Case study: a two-helix minibinder on the N-terminal face of NifU

The target was the nitrogen fixation protein NifU from Mesotoga, possibly one domain of it; NifU proteins serve as scaffolds for assembling iron-sulfur clusters. The binder was a minibinder of 63 residues. Structures and binding outcomes alike were computed, not measured, so whether any of these designs really binds is unknown.

Target sequence: MNFEQLYSDFIMFHFKNNTHRGRLENSTHTVEGSNTSCGDSITLYLIIGRGVVNAIGFEGEGCAISQASAAVMAEILEGKSLEEAAVTIVNFEKMIAGEEYDGSKIGDAAFFEGLKEHPMRAKCAILPWKTAAKVLVSKQQKKTGA

Starting design: SARRRRRDRRRQLRQFRALERLVKRVRSLLRSPDGLTAAELQGYDDEFTRRRAALLADIRASQ

The binder laid two helices against the target's first helix and the loop before it, with helix 1 also reaching the target's Glu75 and the stretch from Asp108 to Glu113. At the centre, binder Phe16 sat among target Leu6, Asp9, Phe10, Phe13 and Phe111. Binder Leu13, Leu19, Val23 and Val26 extended this greasy strip along helix 1, while Phe48, Leu56 and Ile59 contributed from helix 2. Charged pairs framed it: binder Arg9 with target Glu75, Arg17 with Asp108, and Arg52 with Asp9. Binder Glu20 lay against target Phe3 and Phe111. This design was the first incumbent, the running best against which each mutant was compared.

The first mutant carried p.Arg9Ile + p.Phe48Met. It was predicted to diminish binding greatly, and the incumbent stayed. Arg9 had lain against target Phe13, hydrogen-bonded to His14 and the backbone of Asn17, and paired with Glu75; Phe48 had covered target Met1 and Leu6. The model could not place the mutant reliably, so its new contacts are unreadable. Isoleucine cannot replace arginine's polar contacts, which may have contributed, but the two mutations were not separated.

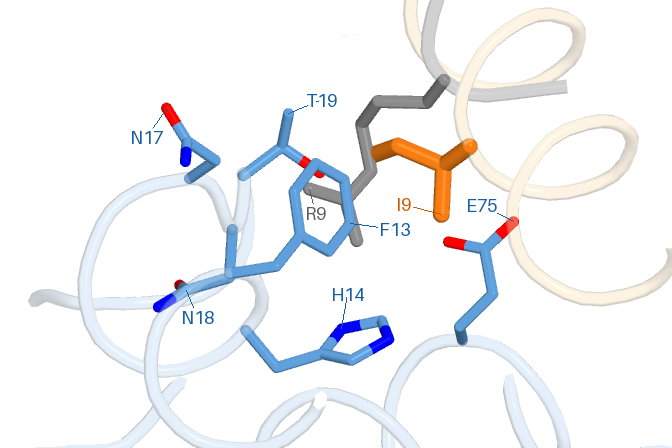
Close-up of p.Arg9Ile, with the old side chain in gray, the new one in orange and target residues, including Phe13, His14, Asn17 and Glu75, in blue. These views use one predicted model apiece and draw its polar contacts as dashes; the text counts only contacts that most of the models share.

Next came p.Arg3Ala + p.Val23Leu. The pair was predicted to boost binding and became the incumbent. Residue 3 had no lasting target contact before or after. Leu23 kept Val23's contacts with target Met1 and Phe3 and added Leu6, plausibly because its side chain is larger. Binder Lys24 also gained contact with Phe3, while Phe48 lost Leu6. Which mutation helped remained open.

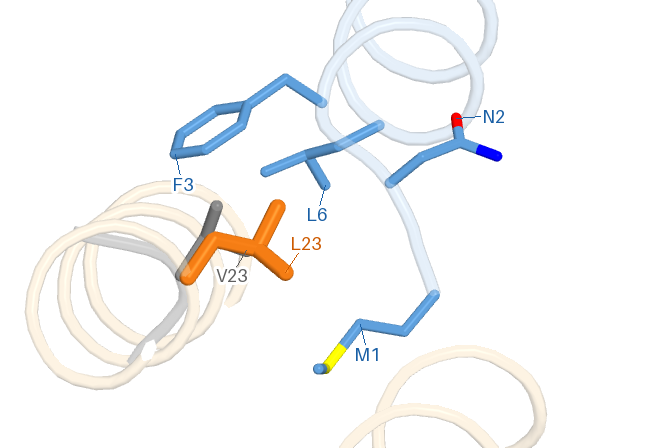
Close-up of p.Val23Leu with target Met1, Asn2, Phe3 and Leu6.

The mutation p.Glu20Arg was then made alone. It was predicted to boost binding by a large margin, and it was carried forward. Glu20 had merely rested against target Phe111. Arg20 kept that contact, touched Ala110, hydrogen-bonded to Ala110's backbone and formed a salt bridge with target Glu113. The likely reason is charge: a negative side chain near an acidic target residue gave way to a positive one.

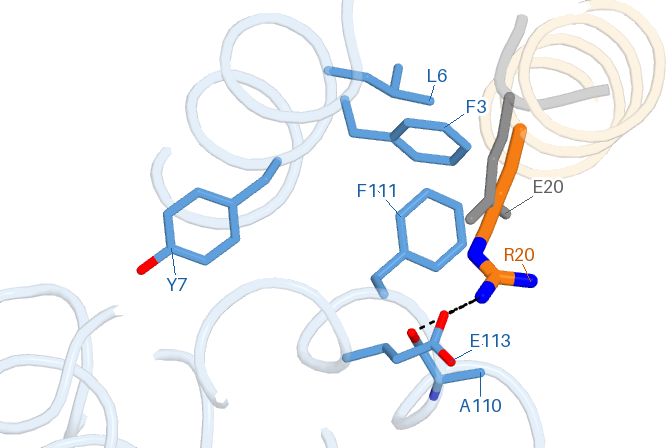
Close-up of p.Glu20Arg with target Phe3, Leu6, Ala110, Phe111 and Glu113.

A mutant with p.Arg17Lys + p.Gln63Leu followed. Binding was predicted to diminish greatly, so neither mutation was kept. Yet Lys17 preserved the salt bridge to target Asp108, and residue 63 only grazed Asn17 in either form. Binder Arg9 lost its hydrogen bond to target His14, a small change beside so large a predicted fall. The contacts do not explain this result.

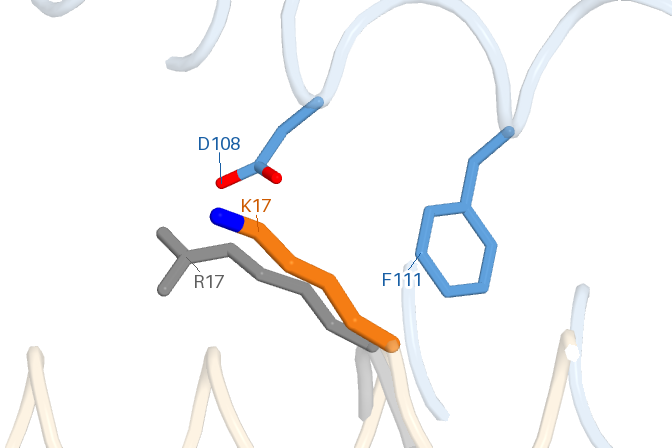
Close-up of p.Arg17Lys with target Asp108 and Phe111.

With p.Arg9His + p.Leu23Val, predicted binding was essentially unchanged, and the incumbent was retained. His9 still touched target Phe13 and hydrogen-bonded to Glu75, but lost the contacts with His14, Asn17 and Thr19. Val23 gave up target Asn2 and Leu6, and binder Lys24 moved off Phe3. Histidine's remaining polar and aromatic character may have been enough at position 9.

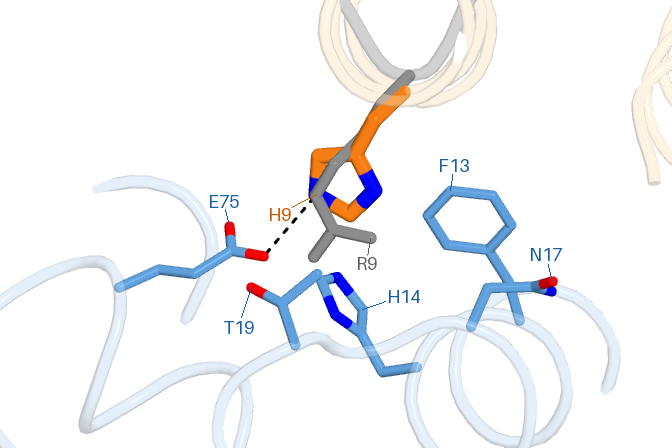
Close-up of p.Arg9His with target Phe13, His14, Asn17, Thr19 and Glu75.

The single mutation p.Arg17Ala was tested next. It was predicted to diminish binding severely and was dropped. Arg17's salt bridge with target Asp108 disappeared, leaving Ala17 only glancing contact with Asp108 and Phe111. Alanine is small and uncharged, so the loss of the ion pair is a reasonable explanation, here unclouded by a second mutation.

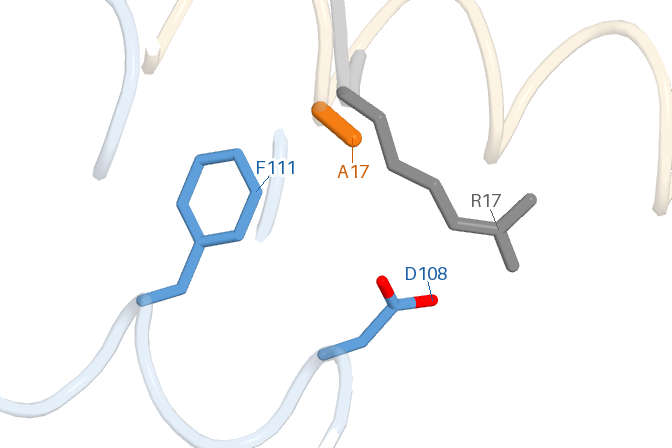
Close-up of p.Arg17Ala with target Asp108 and Phe111.

Position 9 was revisited in p.Arg9Gln + p.Arg27Lys. No real change in binding was predicted, and the incumbent stood. Gln9 kept target Phe13 and a hydrogen bond to Asn17 but lost the salt bridge with Glu75; binder Arg6 made one there instead. Lys27 had only slight contact with target Phe3, where Arg27 had packed. The replacement ion pair from Arg6 may have offset the loss at position 9.

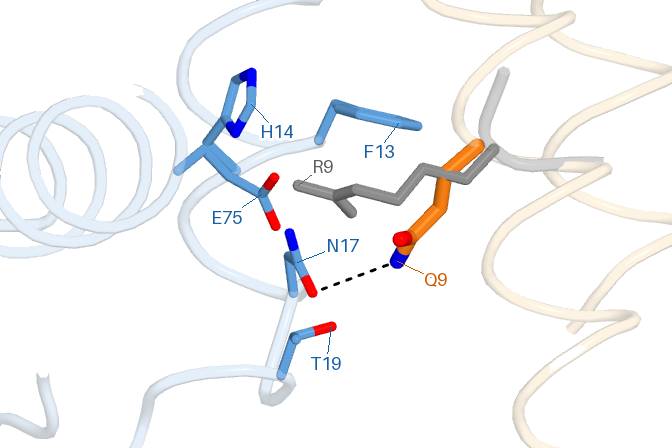
Close-up of p.Arg9Gln with target Phe13, His14, Asn17, Thr19 and Glu75.

Another mutant combined p.Arg20Lys + p.Asp45Asn. Its binding was predicted to diminish, and it was set aside. Lys20 still lay on target Phe111 but lost Ala110 and the salt bridge with Glu113. Asn45 lost Asp45's hydrogen bond to the backbone of target Met1, although binder Gln63 gained one to Asn17. Lysine has fewer hydrogen-bonding groups than arginine, which may partly explain the decline; the share due to Asn45 is unknown.

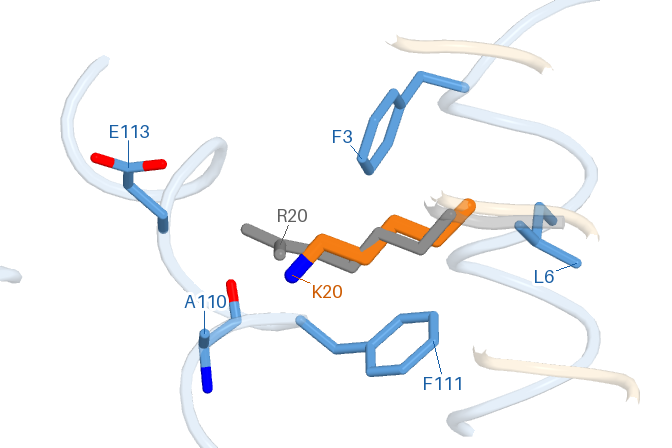
Close-up of p.Arg20Lys with target Phe3, Leu6, Ala110, Phe111 and Glu113.

The central aromatic residue was changed alone in p.Phe16Met. This was predicted to diminish binding, and Phe16 was restored. Met16 held on to target Phe10, Phe13 and Phe111 but lost Leu6 and Asp9, and binder Leu56 also lost Asp9. Methionine is greasy but has no aromatic ring, a probable handicap in a pocket lined with phenylalanines.

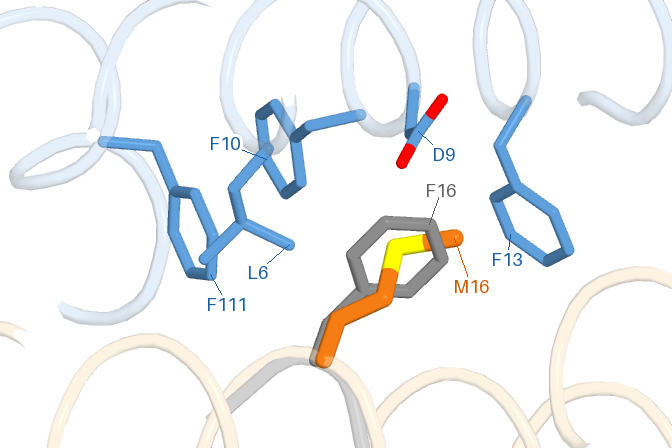
Close-up of p.Phe16Met with target Leu6, Asp9, Phe10, Phe13 and Phe111.

On helix 2, the mutant p.Tyr44Gln + p.Arg52Phe was predicted to diminish binding drastically. The incumbent was unchanged. Tyr44 had only brushed target Met1, whereas Arg52 had rested on Gln5 and paired with Asp9. No dependable placement emerged for the mutant. Phenylalanine cannot form a salt bridge with Asp9, a likely contributor, though the pair was never split.

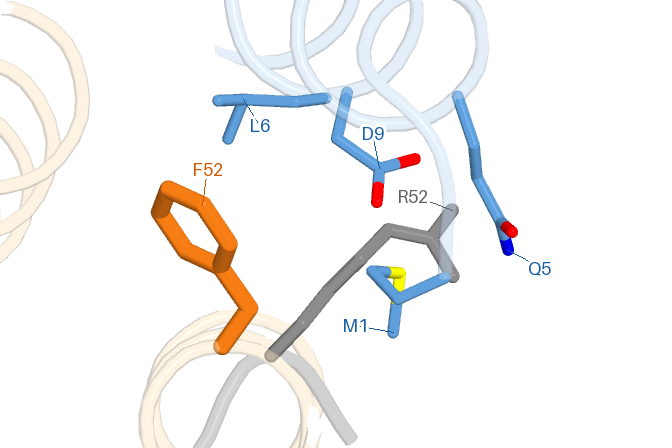
Close-up of p.Arg52Phe with target Met1, Gln5, Leu6 and Asp9.

In p.Phe16Ile + p.Gln63His, the centre was altered again. A large drop in binding was predicted, and both mutations were discarded. Phe16 had touched five target residues, while Gln63 had made only marginal contact with Asn17. The mutant's pose was too uncertain to read. Isoleucine, like methionine, lacks an aromatic ring, which may have hurt, but His63 was also present.

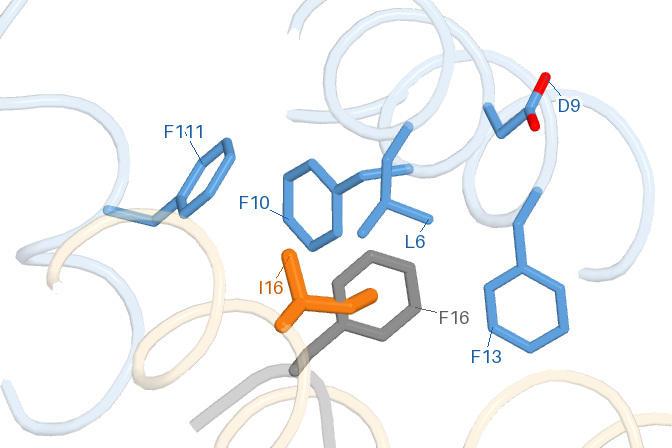
Close-up of p.Phe16Ile with target Leu6, Asp9, Phe10, Phe13 and Phe111.

Two changes near the end of helix 1, p.Arg27Glu + p.Leu30Gln, were made together. They were predicted to boost binding, and the mutant became the new incumbent. Neither new side chain made a substantial target contact: Glu27 just grazed Phe3, and residue 30 had no lasting contact in either form. Binder Lys24, however, gained a salt bridge with target Glu113. That added charge pairing may account for some of the gain, but neither mutation can be credited alone.

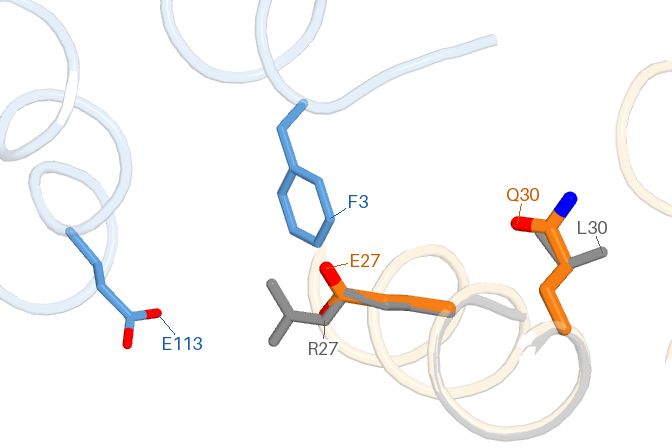
Close-up of p.Arg27Glu + p.Leu30Gln with target Phe3 and Glu113.

The next mutant, p.Phe16Val + p.Leu19Asp, was predicted to diminish binding very strongly. It was rejected. Phe16 still filled the central pocket in the incumbent, and Leu19 lay on target Leu6. The mutant could not be placed with confidence. Valine is smaller and not aromatic, and aspartate brings charge to a greasy contact; either or both could have been responsible.

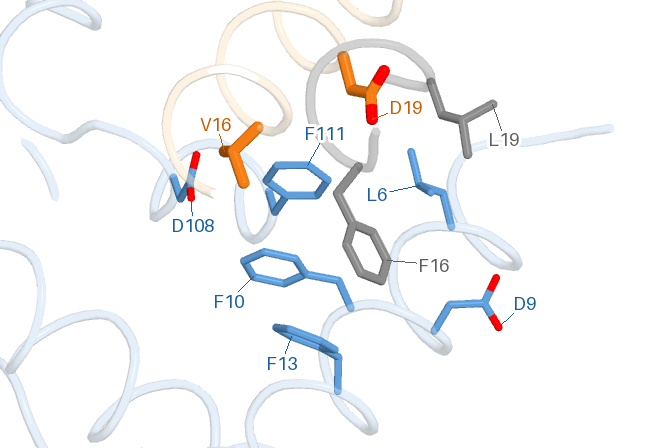
Close-up of p.Phe16Val + p.Leu19Asp, laid onto the earlier design's pose, with target Leu6, Asp9, Phe10, Phe13, Asp108 and Phe111.

Lysine returned at position 20 in p.Arg20Lys + p.Phe48Gln. Binding was predicted to diminish, and the incumbent held. Lys20 touched target Leu6 and Phe111 but lost Arg20's contacts with Ala110 and Glu113. Gln48 kept Met1 and lost Leu6. Binder Lys24 also lost its salt bridge with Glu113, and Val26 and Tyr44 left Met1, though Arg52 reached it. Weaker polar anchoring by lysine again fits, with Gln48 a possible second cause.

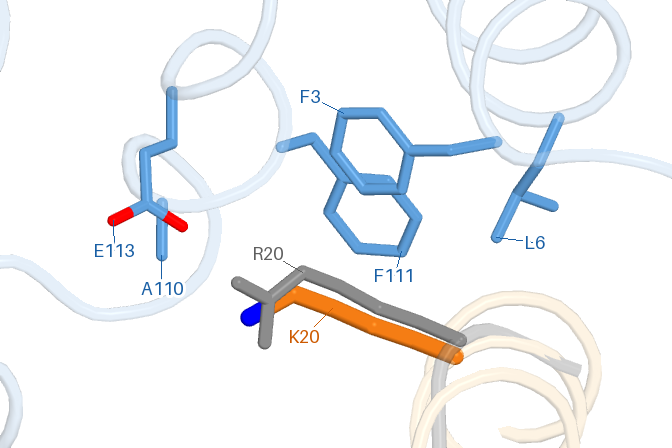
Close-up of p.Arg20Lys with target Phe3, Leu6, Ala110, Phe111 and Glu113.

With p.Gln12Ile + p.Asp34Arg, binding was predicted to stay about level, so the mutations were not adopted. Ile12 covered target Phe13 just as Gln12 had, and residue 34 had no stable target contact in either form. Binder Leu56 lost Asp9. Contact with Phe13 apparently did not depend on a polar side chain at position 12.

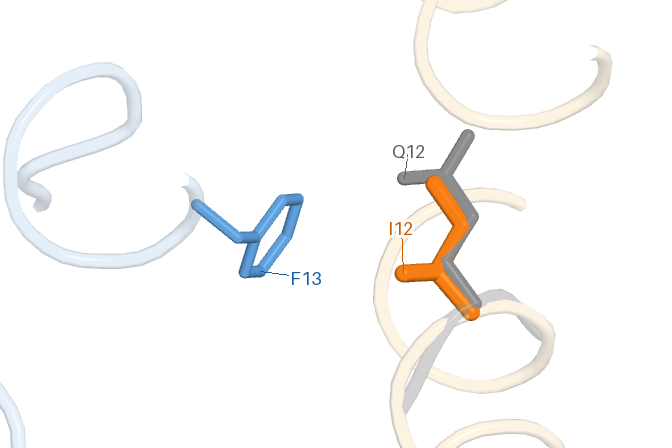
Close-up of p.Gln12Ile with target Phe13.

The mutant p.Arg20Tyr + p.Lys24Ile was predicted to diminish binding by a wide margin. Both original residues were kept. Tyr20 was hardly idle: it touched target Phe3, Phe111, Glu113 and Gly114, with hydrogen bonds to Glu113 and Gly114's backbone. Ile24, however, lost Lys24's contact with Phe3 and salt bridge with Glu113. Together the mutations removed two positive charges facing Glu113, a plausible reason for the decline.

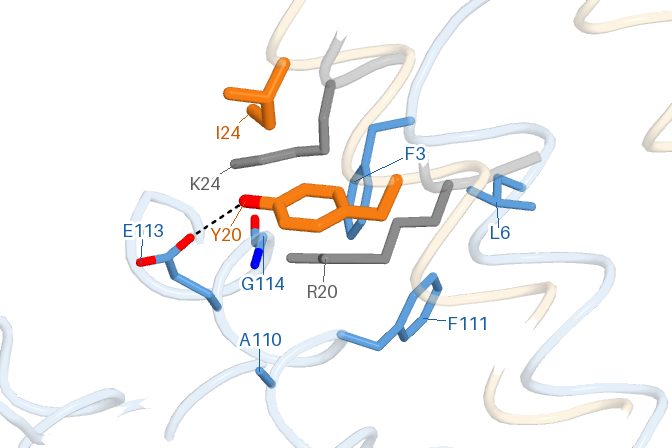
Close-up of p.Arg20Tyr + p.Lys24Ile with target Phe3, Leu6, Ala110, Phe111, Glu113 and Gly114.

Two arginines were replaced in p.Arg17Val + p.Arg20Met. A severe loss of binding was predicted, and the incumbent remained. Val17 touched target Asp108 and Phe111 without a salt bridge; Met20 kept only Phe111. Binder Arg10 gained a salt bridge and a backbone-directed hydrogen bond at target Glu75, but Arg9 lost Phe13. The new greasy contacts probably could not replace the lost charge pairs at Asp108 and Glu113.

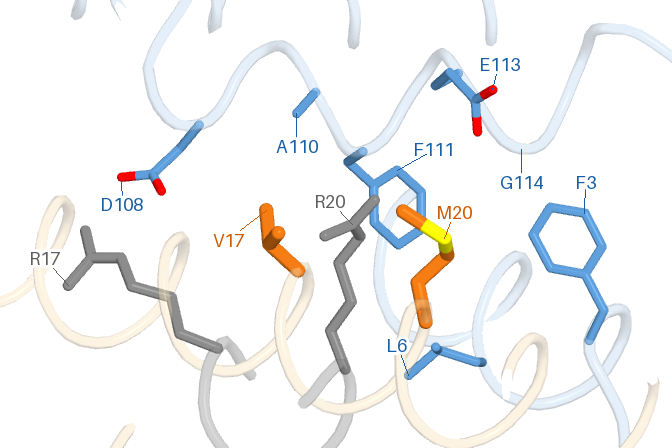
Close-up of p.Arg20Met + p.Arg17Val with target Phe3, Leu6, Asp108, Ala110, Phe111 and Glu113.

The mutation p.Leu23Val was then examined alone. It was predicted to leave binding about the same, and Leu23 stayed. Val23 kept target Met1 and Phe3 but lost Asn2 and Leu6; binder Tyr44 also left Met1, while Arg17 gained contact with Asp108. Both side chains are greasy, so either may satisfy this patch.

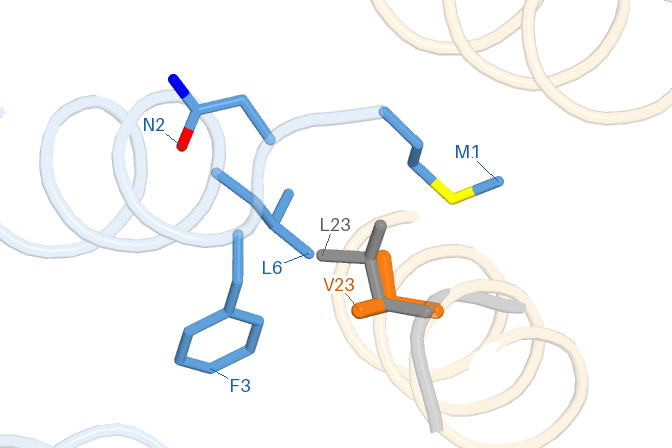
Close-up of p.Leu23Val with target Met1, Asn2, Phe3 and Leu6.

The mutant p.Arg9Lys + p.Arg17Phe was predicted to diminish binding and was not carried forward. Lys9 kept target Phe13 and the salt bridge with Glu75 but lost the hydrogen bond to Asn17's backbone. Phe17 lay on Asp108 and Phe111 but could not pair with Asp108, and binder Arg20 lost Ala110. The missing charge at position 17 is a likely cause, though Lys9 may have contributed.

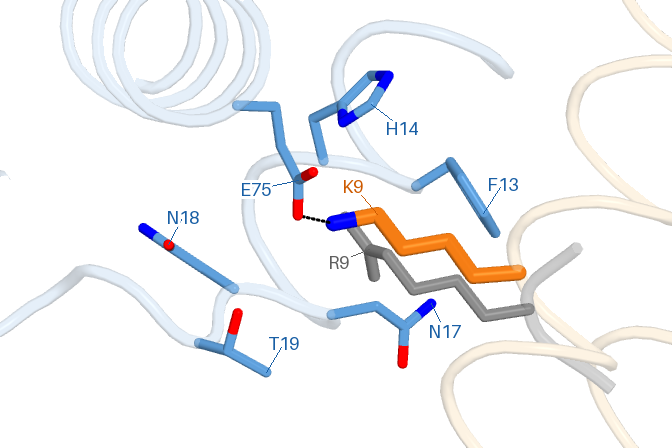
Close-up of p.Arg9Lys with target Phe13, His14, Asn17, Asn18, Thr19 and Glu75.

The overall best was therefore the incumbent carrying p.Arg3Ala + p.Glu20Arg + p.Val23Leu + p.Arg27Glu + p.Leu30Gln, predicted to bind far better than the starting design.

Final design: SAARRRRDRRRQLRQFRALRRLLKRVESLQRSPDGLTAAELQGYDDEFTRRRAALLADIRASQ

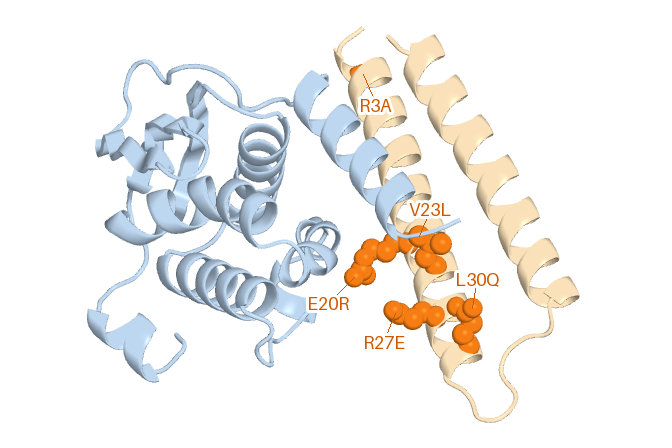
The whole final complex, with the target in pale blue, the binder in pale orange and the side chains that differ from the start as orange spheres.

For this target, the predictions favor a greasy, aromatic centre framed by positive charge. Binder position 16 calls for phenylalanine among target Leu6, Phe10, Phe13 and Phe111: methionine alone was predicted to be worse, and isoleucine and valine fared badly in pairs. Position 17 calls for arginine opposite Asp108. Alanine alone was predicted to be very costly, and no replacement was tolerated; even lysine failed in a pair, despite keeping the salt bridge.

Position 20 favors arginine, which can engage both Glu113 and Ala110's backbone. Glutamate is best avoided there, and lysine, tyrosine and methionine all came with predicted losses, though always beside another mutation. Lysine at 24 may add useful charge near Glu113.

Other positions look more forgiving. Position 9 appeared to accept histidine or glutamine, position 12 isoleucine, and position 23 either valine or leucine. Keeping leucine at 19, phenylalanine at 48 and arginine at 52 is prudent, but their separate worth was never isolated. The gains that came with alanine at 3, and with glutamate at 27 and glutamine at 30, likewise belong to combinations. Above all, added contacts did not guarantee a better prediction: greasy or aromatic replacements for arginine could touch more of the target and still leave its acidic residues unpaired.